Substitutions in a minibinder against an Actinomycetota deaminase

The target is a deaminase from Actinomycetota, and the sequence shown may be a single domain of it.

Target sequence: MASKKAPAPLGPYTPVVRAGDWVIVSGQLGIKDGALVTGGVSAQTTQAVKNLKERLKEQGCTLNDIAKTLCFLTDMDTFATFNEAYVAGFAGARPARSTIGVAALPFGGSVEIEAWAYKPVAAPKPVATKVSVKKSVTKSGATKVSAKKKVSVKKSTNKKSPPRRAKK

Starting binder, a helical design of 74 residues: GLKEIMKDFMDDLKDALNAFKKDMAKVFKDFKAAGGGSKDAMRKAMRKIRRTMREFAQDLPNAMIRLMRRLQRQ

The two are predicted to dock like this:
Amino acid sequence: MASKKAPAPLGPYTPVVRAGDWVIVSGQLGIKDGALVTGGVSAQTTQAVKNLKERLKEQGCTLNDIAKTLCFLTDMDTFATFNEAYVAGFAGARPARSTIGVAALPFGGSVEIEAWAYKPVAAPKPVATKVSVKKSVTKSGATKVSAKKKVSVKKSTNKKSPPRRAKK
Amino acid sequence: GLKEIMKDFMDDLKDALNAFKKDMAKVFKDFKAAGGGSKDAMRKAMRKIRRTMREFAQDLPNAMIRLMRRLQRQ
């Protein structure tokens, strides 16, 4: 079974942290089986997104739960090549994004991708809530309360949706 | 198994070569499209050539490292 786990961290840091409803993923490099994949920034971006997906999966998240990515490139002349692989890897997910040039990355990497996902933890169900909540909801508030709640969750996700597209 | 590991290594080498060829072709295409004669176009082309050469040089040791680690886990 090919390793379905993301690479081990390089040092004393946590690869994925849950902080309340947020799941924060340390920057992912294009590493597979202990070394950078061959094929330059395009291949490294593809692999970094795969590694990001695996880290998210450990916390019950998908790429669609990402609100923001931070992307680090060692050569901004490669932005278009990076962006093509990034868009393909995200497969329709469209988080907010910052992309910046940096002097170097670990292992001599060309790209690193950090992600912040929003995934609320389900509240424990109160055993006695059924009687009061269901009666109130069934009577007149059910449609309004339910619709308002769903719209709020959708709106929050959509407000962070448009990534800033770097023009290179 | 060993057959699978050797195939993965050969695929890494093929990918490195294909990326190098694709990137070099794009450098020359972009240089031609920019007029080819300006100092700016030459400077950009040379920078891209250096990057492409560096990436290819990086790809070969990384393919070897992956091969060795896969063999150790066999």

The site consists mostly of loops: the target's Lys32 to Gly40, a patch formed by Asp75, Asp77 and Thr78, and Phe107, Gly108 and Ser110, joined by Gln44 from a helix. All structures and outcomes here are computed, with no binding measurements behind them. Each variant is made from the current lead, the best design so far, and compared with it.

Variant 1. Threonine goes in place of Asp15, which lies in the binder's first helix and only grazes the target's Thr38 and Gly39. The predicted result is better than the starting design, and this becomes the current lead. Threonine makes the same marginal contacts, so these do not explain the gain. A neutral side chain may be easier to accommodate beside this uncharged stretch.

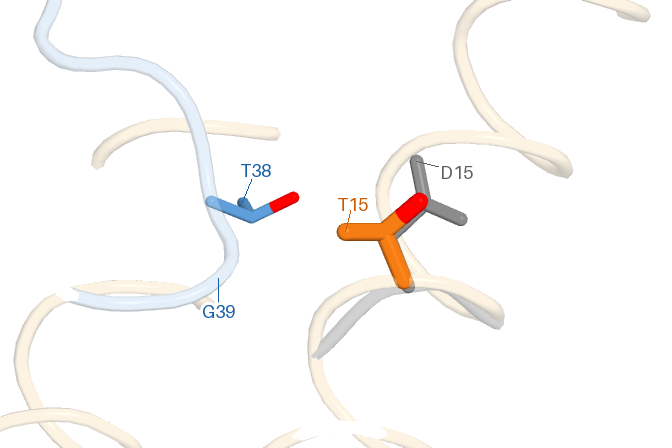
Threonine in place of Asp15 near Thr38 and Gly39, with the old side chain gray, the new one orange and target residues blue. Throughout, dashed lines are the polar contacts of just the one model drawn; only those that persist from model to model count as bonds in the text.

Variant 2. Lysine replaces Arg51, which packs from the second helix against the target's Asp75 and Thr78 and forms a salt bridge with Asp75. The substitution pushes predicted binding downward. Lysine keeps the bridge but loses Thr78; elsewhere, the binder's Lys48 pairs with the target's Asp77, and its Glu55 leaves Gly40. Arginine's broad guanidinium group probably supplies packing that charge alone cannot.

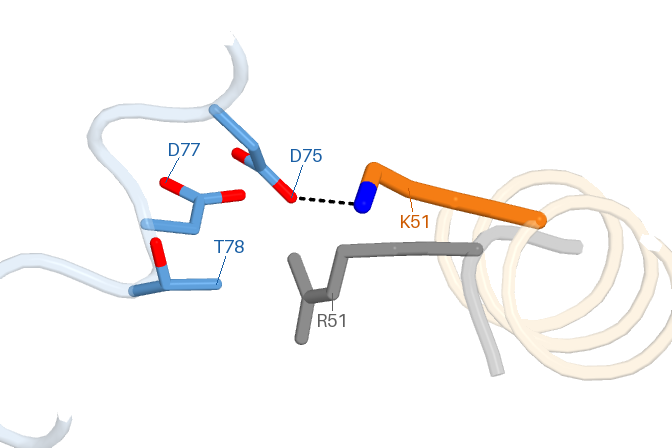
Lysine in place of Arg51, with the target's Asp75, Asp77 and Thr78.

Variant 3. Proline replaces Arg51, aspartate replaces Glu55 and histidine replaces Asn62, all in the second helix. The old residues rest on the target's Asp75 and Thr78, Gly40, and Ala35 and Leu36, respectively. With these in place, predicted binding is far weaker than for the current lead. No reliable pose emerges. Proline is a plausible cause, since it disrupts helices and removes a salt bridge, but its effect is not isolated.

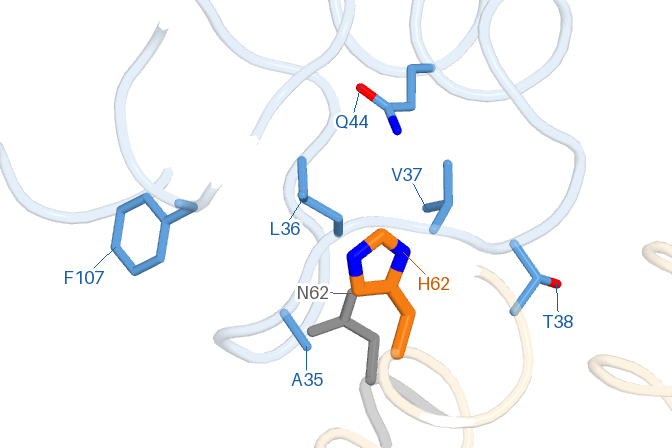
Histidine in place of Asn62, with target residues including Ala35, Leu36 and Phe107.

Variant 4. Glutamate goes in place of the binder's Asp40, a second-helix residue without steady target contact. Variant and current lead are predicted to be equivalent, and the lead stays. Glutamate also makes no steady contact, and the binder's Glu55 and Arg66 lose their packing on Gly40 and Lys32 at no apparent cost. Keeping the same charge away from the interface presumably changes little.

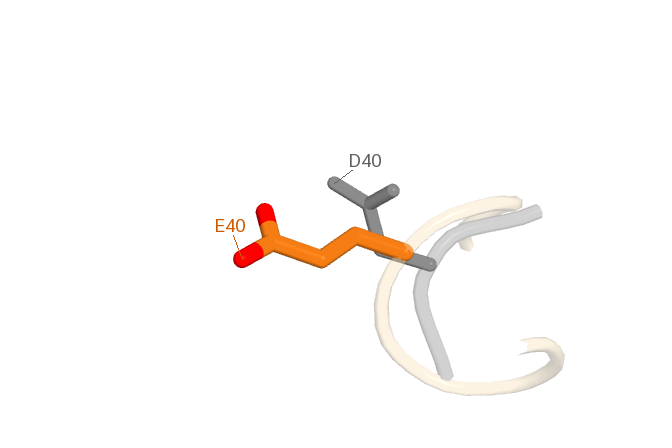
Glutamate in place of Asp40, with no target residue near enough to draw.

Variant 5. Asparagine replaces Arg69, which packs on the target's Gly34 from late in the second helix. This moves predicted binding upward, and the variant becomes the current lead. Asparagine hydrogen-bonds to the backbone of the target's Asp33, while the binder's Arg66 gains packing on Ala35 and Glu55 loses Gly40. A short amide seems well matched to the loop's exposed backbone.

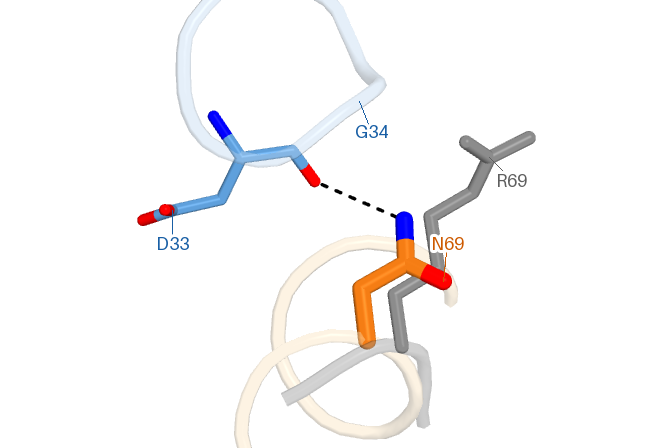
Asparagine in place of Arg69, with the target's Asp33 and Gly34.

Variant 6. Phenylalanine replaces Arg47, the second-helix residue that forms a salt bridge with the target's Asp77. With phenylalanine there, modelled binding is much weaker than for the current lead. The ring finds no steady contact. Losing the charge pair is the likely reason, as a nonpolar ring offers little to an acidic patch.

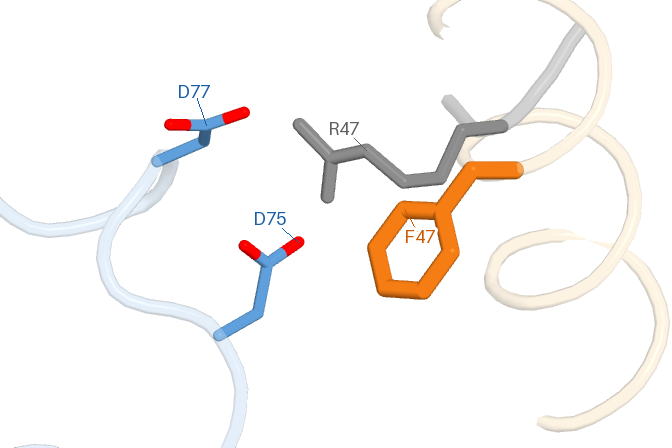
Phenylalanine in place of Arg47, with the target's Asp75 and Asp77.

Variant 7. Serine replaces Ala19, valine replaces Ile65 and lysine replaces Arg66. Ala19, in the first helix, packs on the target's Gly39; in the second, Ile65 packs on Ala35, and Arg66 on Lys32, Asp33, Ala35 and Val37. The prediction is far worse than for the current lead. Serine and valine keep their partners, but lysine packs only on Asp33 and sits near the like-charged Lys32. The binder's Ala16 and Asn62 also lose Thr38 and Ala35. Repulsion and thinner packing may both contribute, though no single substitution can be blamed.

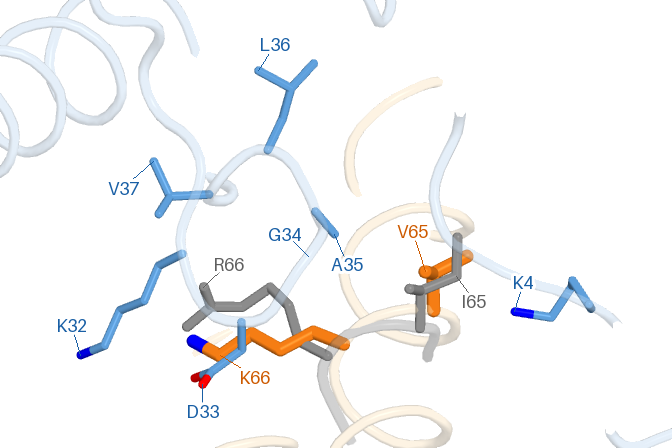
Lysine in place of Arg66 and valine in place of Ile65, with target residues including Lys32 to Val37.

Variant 8. Glutamine goes in place of Arg66, which lies across the target's Lys32, Asp33, Ala35 and Val37. Predicted binding barely moves, and the current lead is retained. Glutamine packs on Asp33 and Ala35 and hydrogen-bonds to the backbone of Lys32, Ala35 and Leu36. These bonds may offset the lost packing, and a positive charge appears unnecessary here.

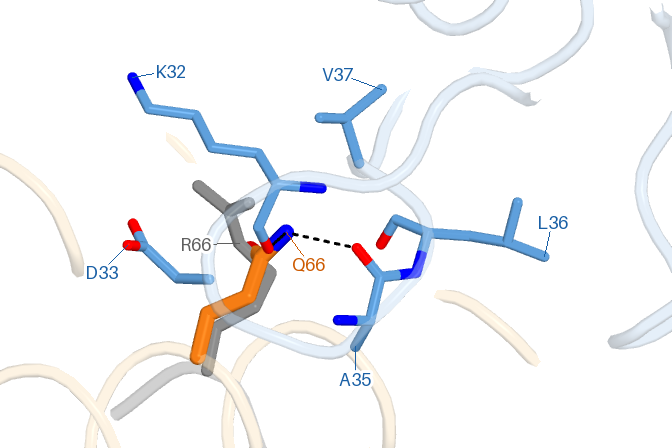
Glutamine in place of Arg66, with the target's Lys32, Asp33, Ala35, Leu36 and Val37.

Variant 9. Tyrosine replaces Asp12, a first-helix residue with a backbone hydrogen bond to the target's Thr38. With tyrosine in place, binding is expected to be far weaker than for the current lead. The hydrogen bond survives, but the salt bridge to the target's Asp33 passes from the binder's Arg70 to Arg66, which loses Ala35. The bulky ring, or the missing negative charge, may alter how the binder sits on the loop.

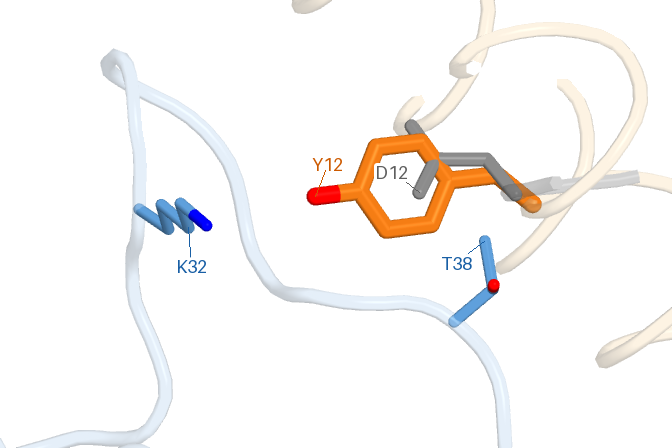
Tyrosine in place of Asp12, with the target's Lys32 and Thr38.

Variant 10. Aspartate replaces Glu55, glutamine replaces Arg66 and glutamate replaces Arg70. Glu55 brushes the target's Gly40, Val41 and Ser110, Arg66 covers the loop around Ala35, and Arg70 forms a salt bridge with Asp33 while lying near Lys32. The computed outcome is far worse than the current lead, and the binder's placement is uncertain. Glutamine alone is tolerated, so suspicion falls on the charge reversal facing Asp33, although it is not tested separately.

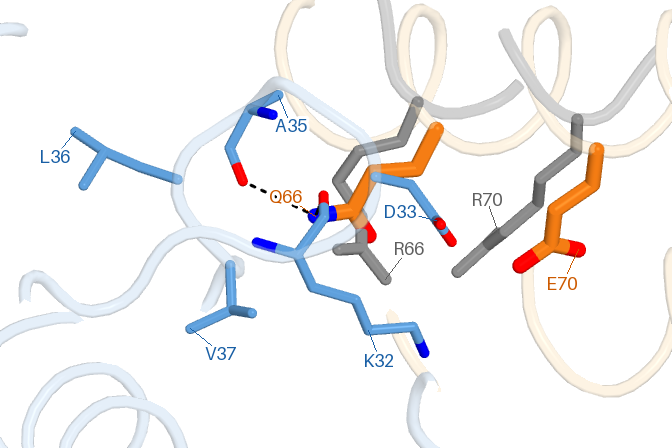
Glutamine in place of Arg66 and glutamate in place of Arg70, with target residues including Lys32 and Asp33.

Variant 11. Serine alone replaces Ala19, which packs on the target's Gly39. This leaves predicted binding essentially where it was, and the current lead stands. Serine keeps the packing and adds a hydrogen bond to the Gly39 backbone, perhaps just repaying the cost of taking its hydroxyl out of water. Serine by itself therefore does not account for variant 7.

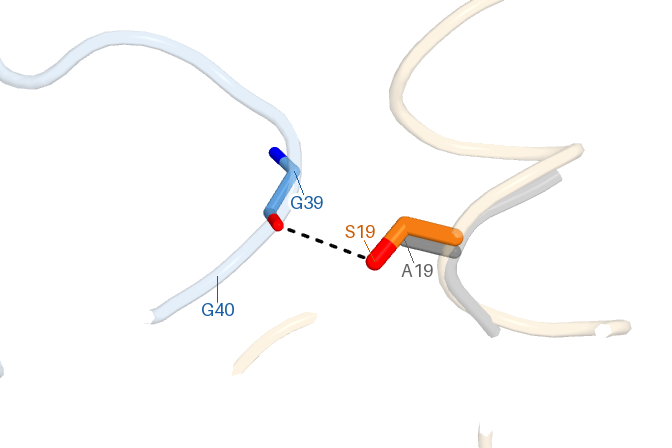
Serine in place of Ala19, with the target's Gly39 and Gly40.

Variant 12. Aspartate goes in place of Arg66, whose partners are the target's Lys32, Asp33, Ala35 and Val37. With aspartate there, predicted binding is far weaker than for the current lead. The model settles on no dependable pose. A short acid probably cannot span the loop and may be repelled by Asp33 and nearby backbone carbonyls.

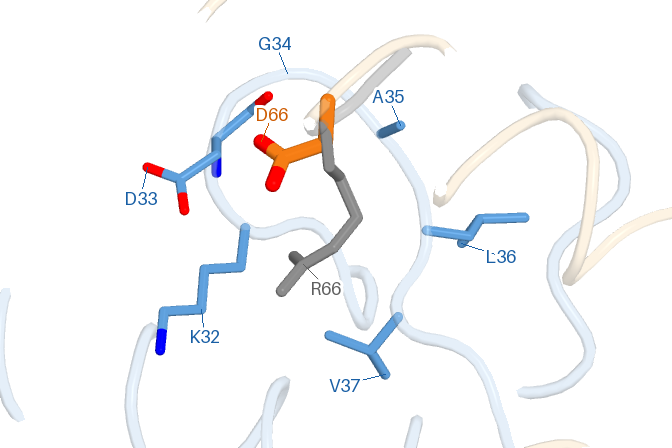
Aspartate in place of Arg66, laid onto the earlier design's pose beside the target's Lys32 to Val37.

Variant 13. Asparagine replaces Arg66, again at the contact with the target's Lys32, Asp33, Ala35 and Val37. Against the current lead, the prediction is much worse. Asparagine only skims Lys32 through Leu36. Since it carries the same amide as glutamine on a chain one carbon shorter, reach appears to matter at this position.

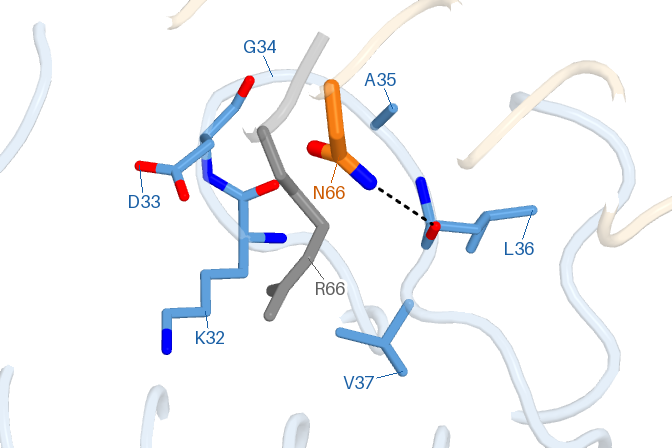
Asparagine in place of Arg66, with the target's Lys32 to Val37.

Variant 14. Aspartate returns in place of Thr15, which lightly touches the target's Thr38 and Gly39. The reversal pushes predicted binding downward, so threonine stays. Aspartate now grazes only Thr38. The contacts explain little, but the preference agrees with variant 1.

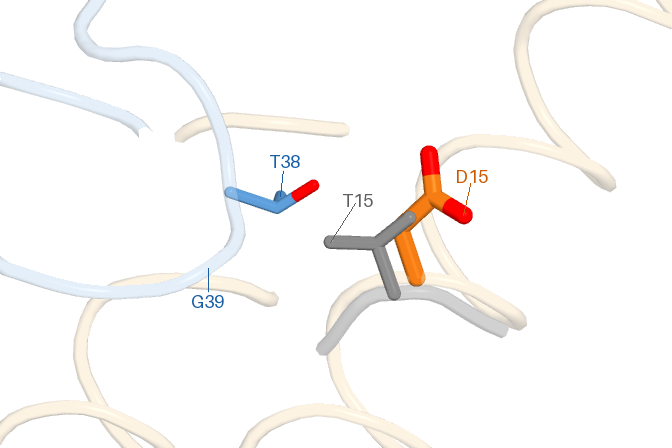
Aspartate in place of Thr15, with the target's Thr38 and Gly39.

Variant 15. Methionine replaces Arg66, the residue packed on the target's Lys32, Asp33, Ala35 and Val37. With methionine in place, predicted binding is stronger than for the current lead, which this variant succeeds. Methionine packs on Asp33 and Val37. Its long, flexible side chain plausibly keeps the necessary reach and suits the nonpolar valine, without bringing positive charge near Lys32.

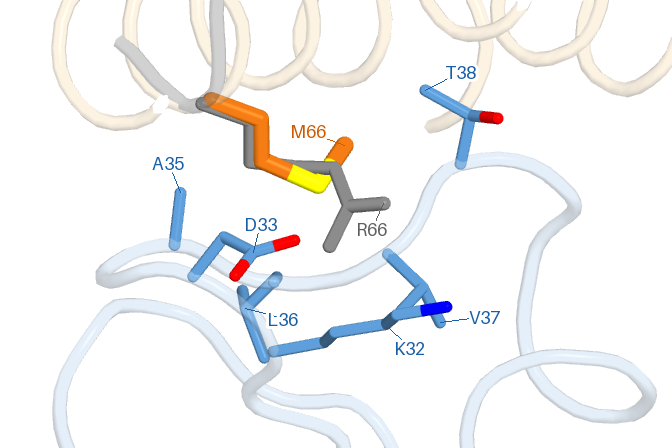
Methionine in place of Arg66, with target residues including Lys32, Asp33 and Val37.

Variant 16. Asparagine replaces Ala19, methionine replaces Glu55 and tyrosine replaces Arg73. Ala19 packs on the target's Gly39, Glu55 brushes Gly40, Val41 and Ser110, and Arg73, at the end of the second helix, forms a salt bridge with Asp33. The modelled result is far worse than the current lead, with no trustworthy pose. Crowding at Gly39 or loss of the bridge could be responsible, but the three effects cannot be separated.

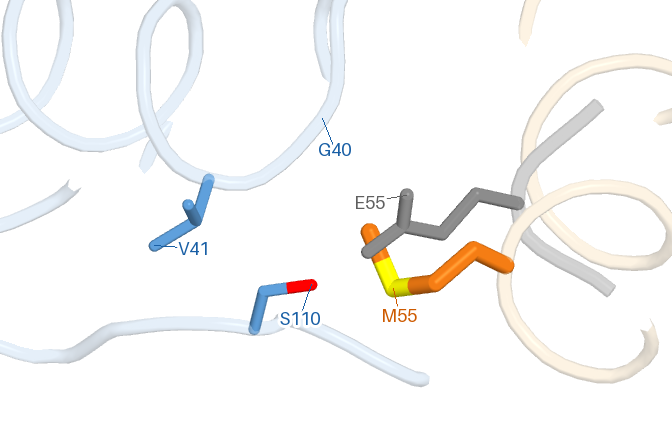
Methionine in place of Glu55, with the target's Gly40, Val41 and Ser110.

Variant 17. Alanine replaces Val27 in the first helix, while serine replaces Lys48 and aspartate replaces Glu55 in the second. Only Glu55 has any steady contact, lightly touching the target's Gly40, Val41 and Ser110. Together they raise predicted binding, and the variant becomes the current lead. Aspartate grazes Gly40 and Ser110, and the other two remain off the interface. The contacts do not explain the gain, and no one substitution can be credited. Aspartate at position 55, also present in variants 3 and 10, is evidently tolerated in this setting.

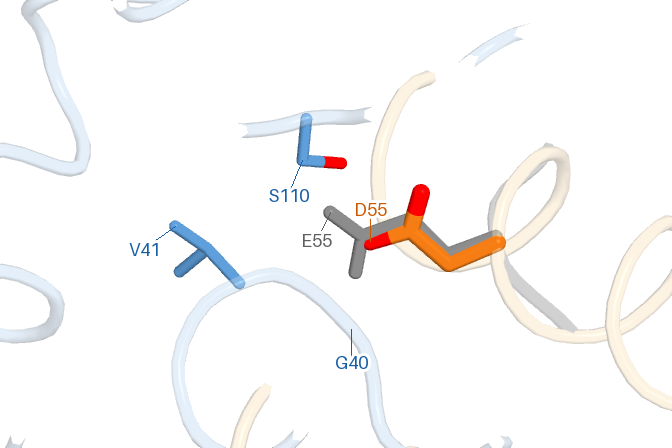
Aspartate in place of Glu55, with the target's Gly40, Val41 and Ser110.

Variant 17 is the best design overall, carrying Thr15, Ala27, Ser48, Asp55, Met66 and Asn69. It is predicted to bind far better than the starting design, and its interface is modelled with confidence.

Final sequence: GLKEIMKDFMDDLKTALNAFKKDMAKAFKDFKAAGGGSKDAMRKAMRSIRRTMRDFAQDLPNAMIMLMNRLQRQ

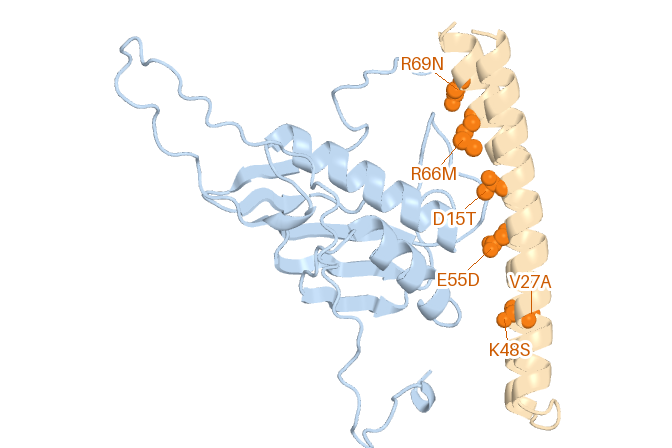
The final complex, with the target pale blue, the binder pale orange and side chains that differ from the start as orange spheres.

The predictions favor a binder that meets the target's aspartates with arginines: Arg47 at Asp77, Arg51 at Asp75 and Thr78, and Arg70 and Arg73 at Asp33, although the last two are changed only in combinations. Along the target's Lys32 to Gly40 loop, they favor a long side chain at binder position 66, preferably methionine, and a short amide at 69. In the first helix, threonine is preferred to aspartate at 15, and alanine or serine fits at 19. The binder's Asp12, Ala16, Gln58, Asp59, Asn62 and Ile65 complete the modelled interface through packing and hydrogen bonds involving the backbone. The predictions argue against short polar residues at 66, tyrosine at 12, phenylalanine at 47 and lysine at 51, and less directly against proline within the second helix or an acid at 70.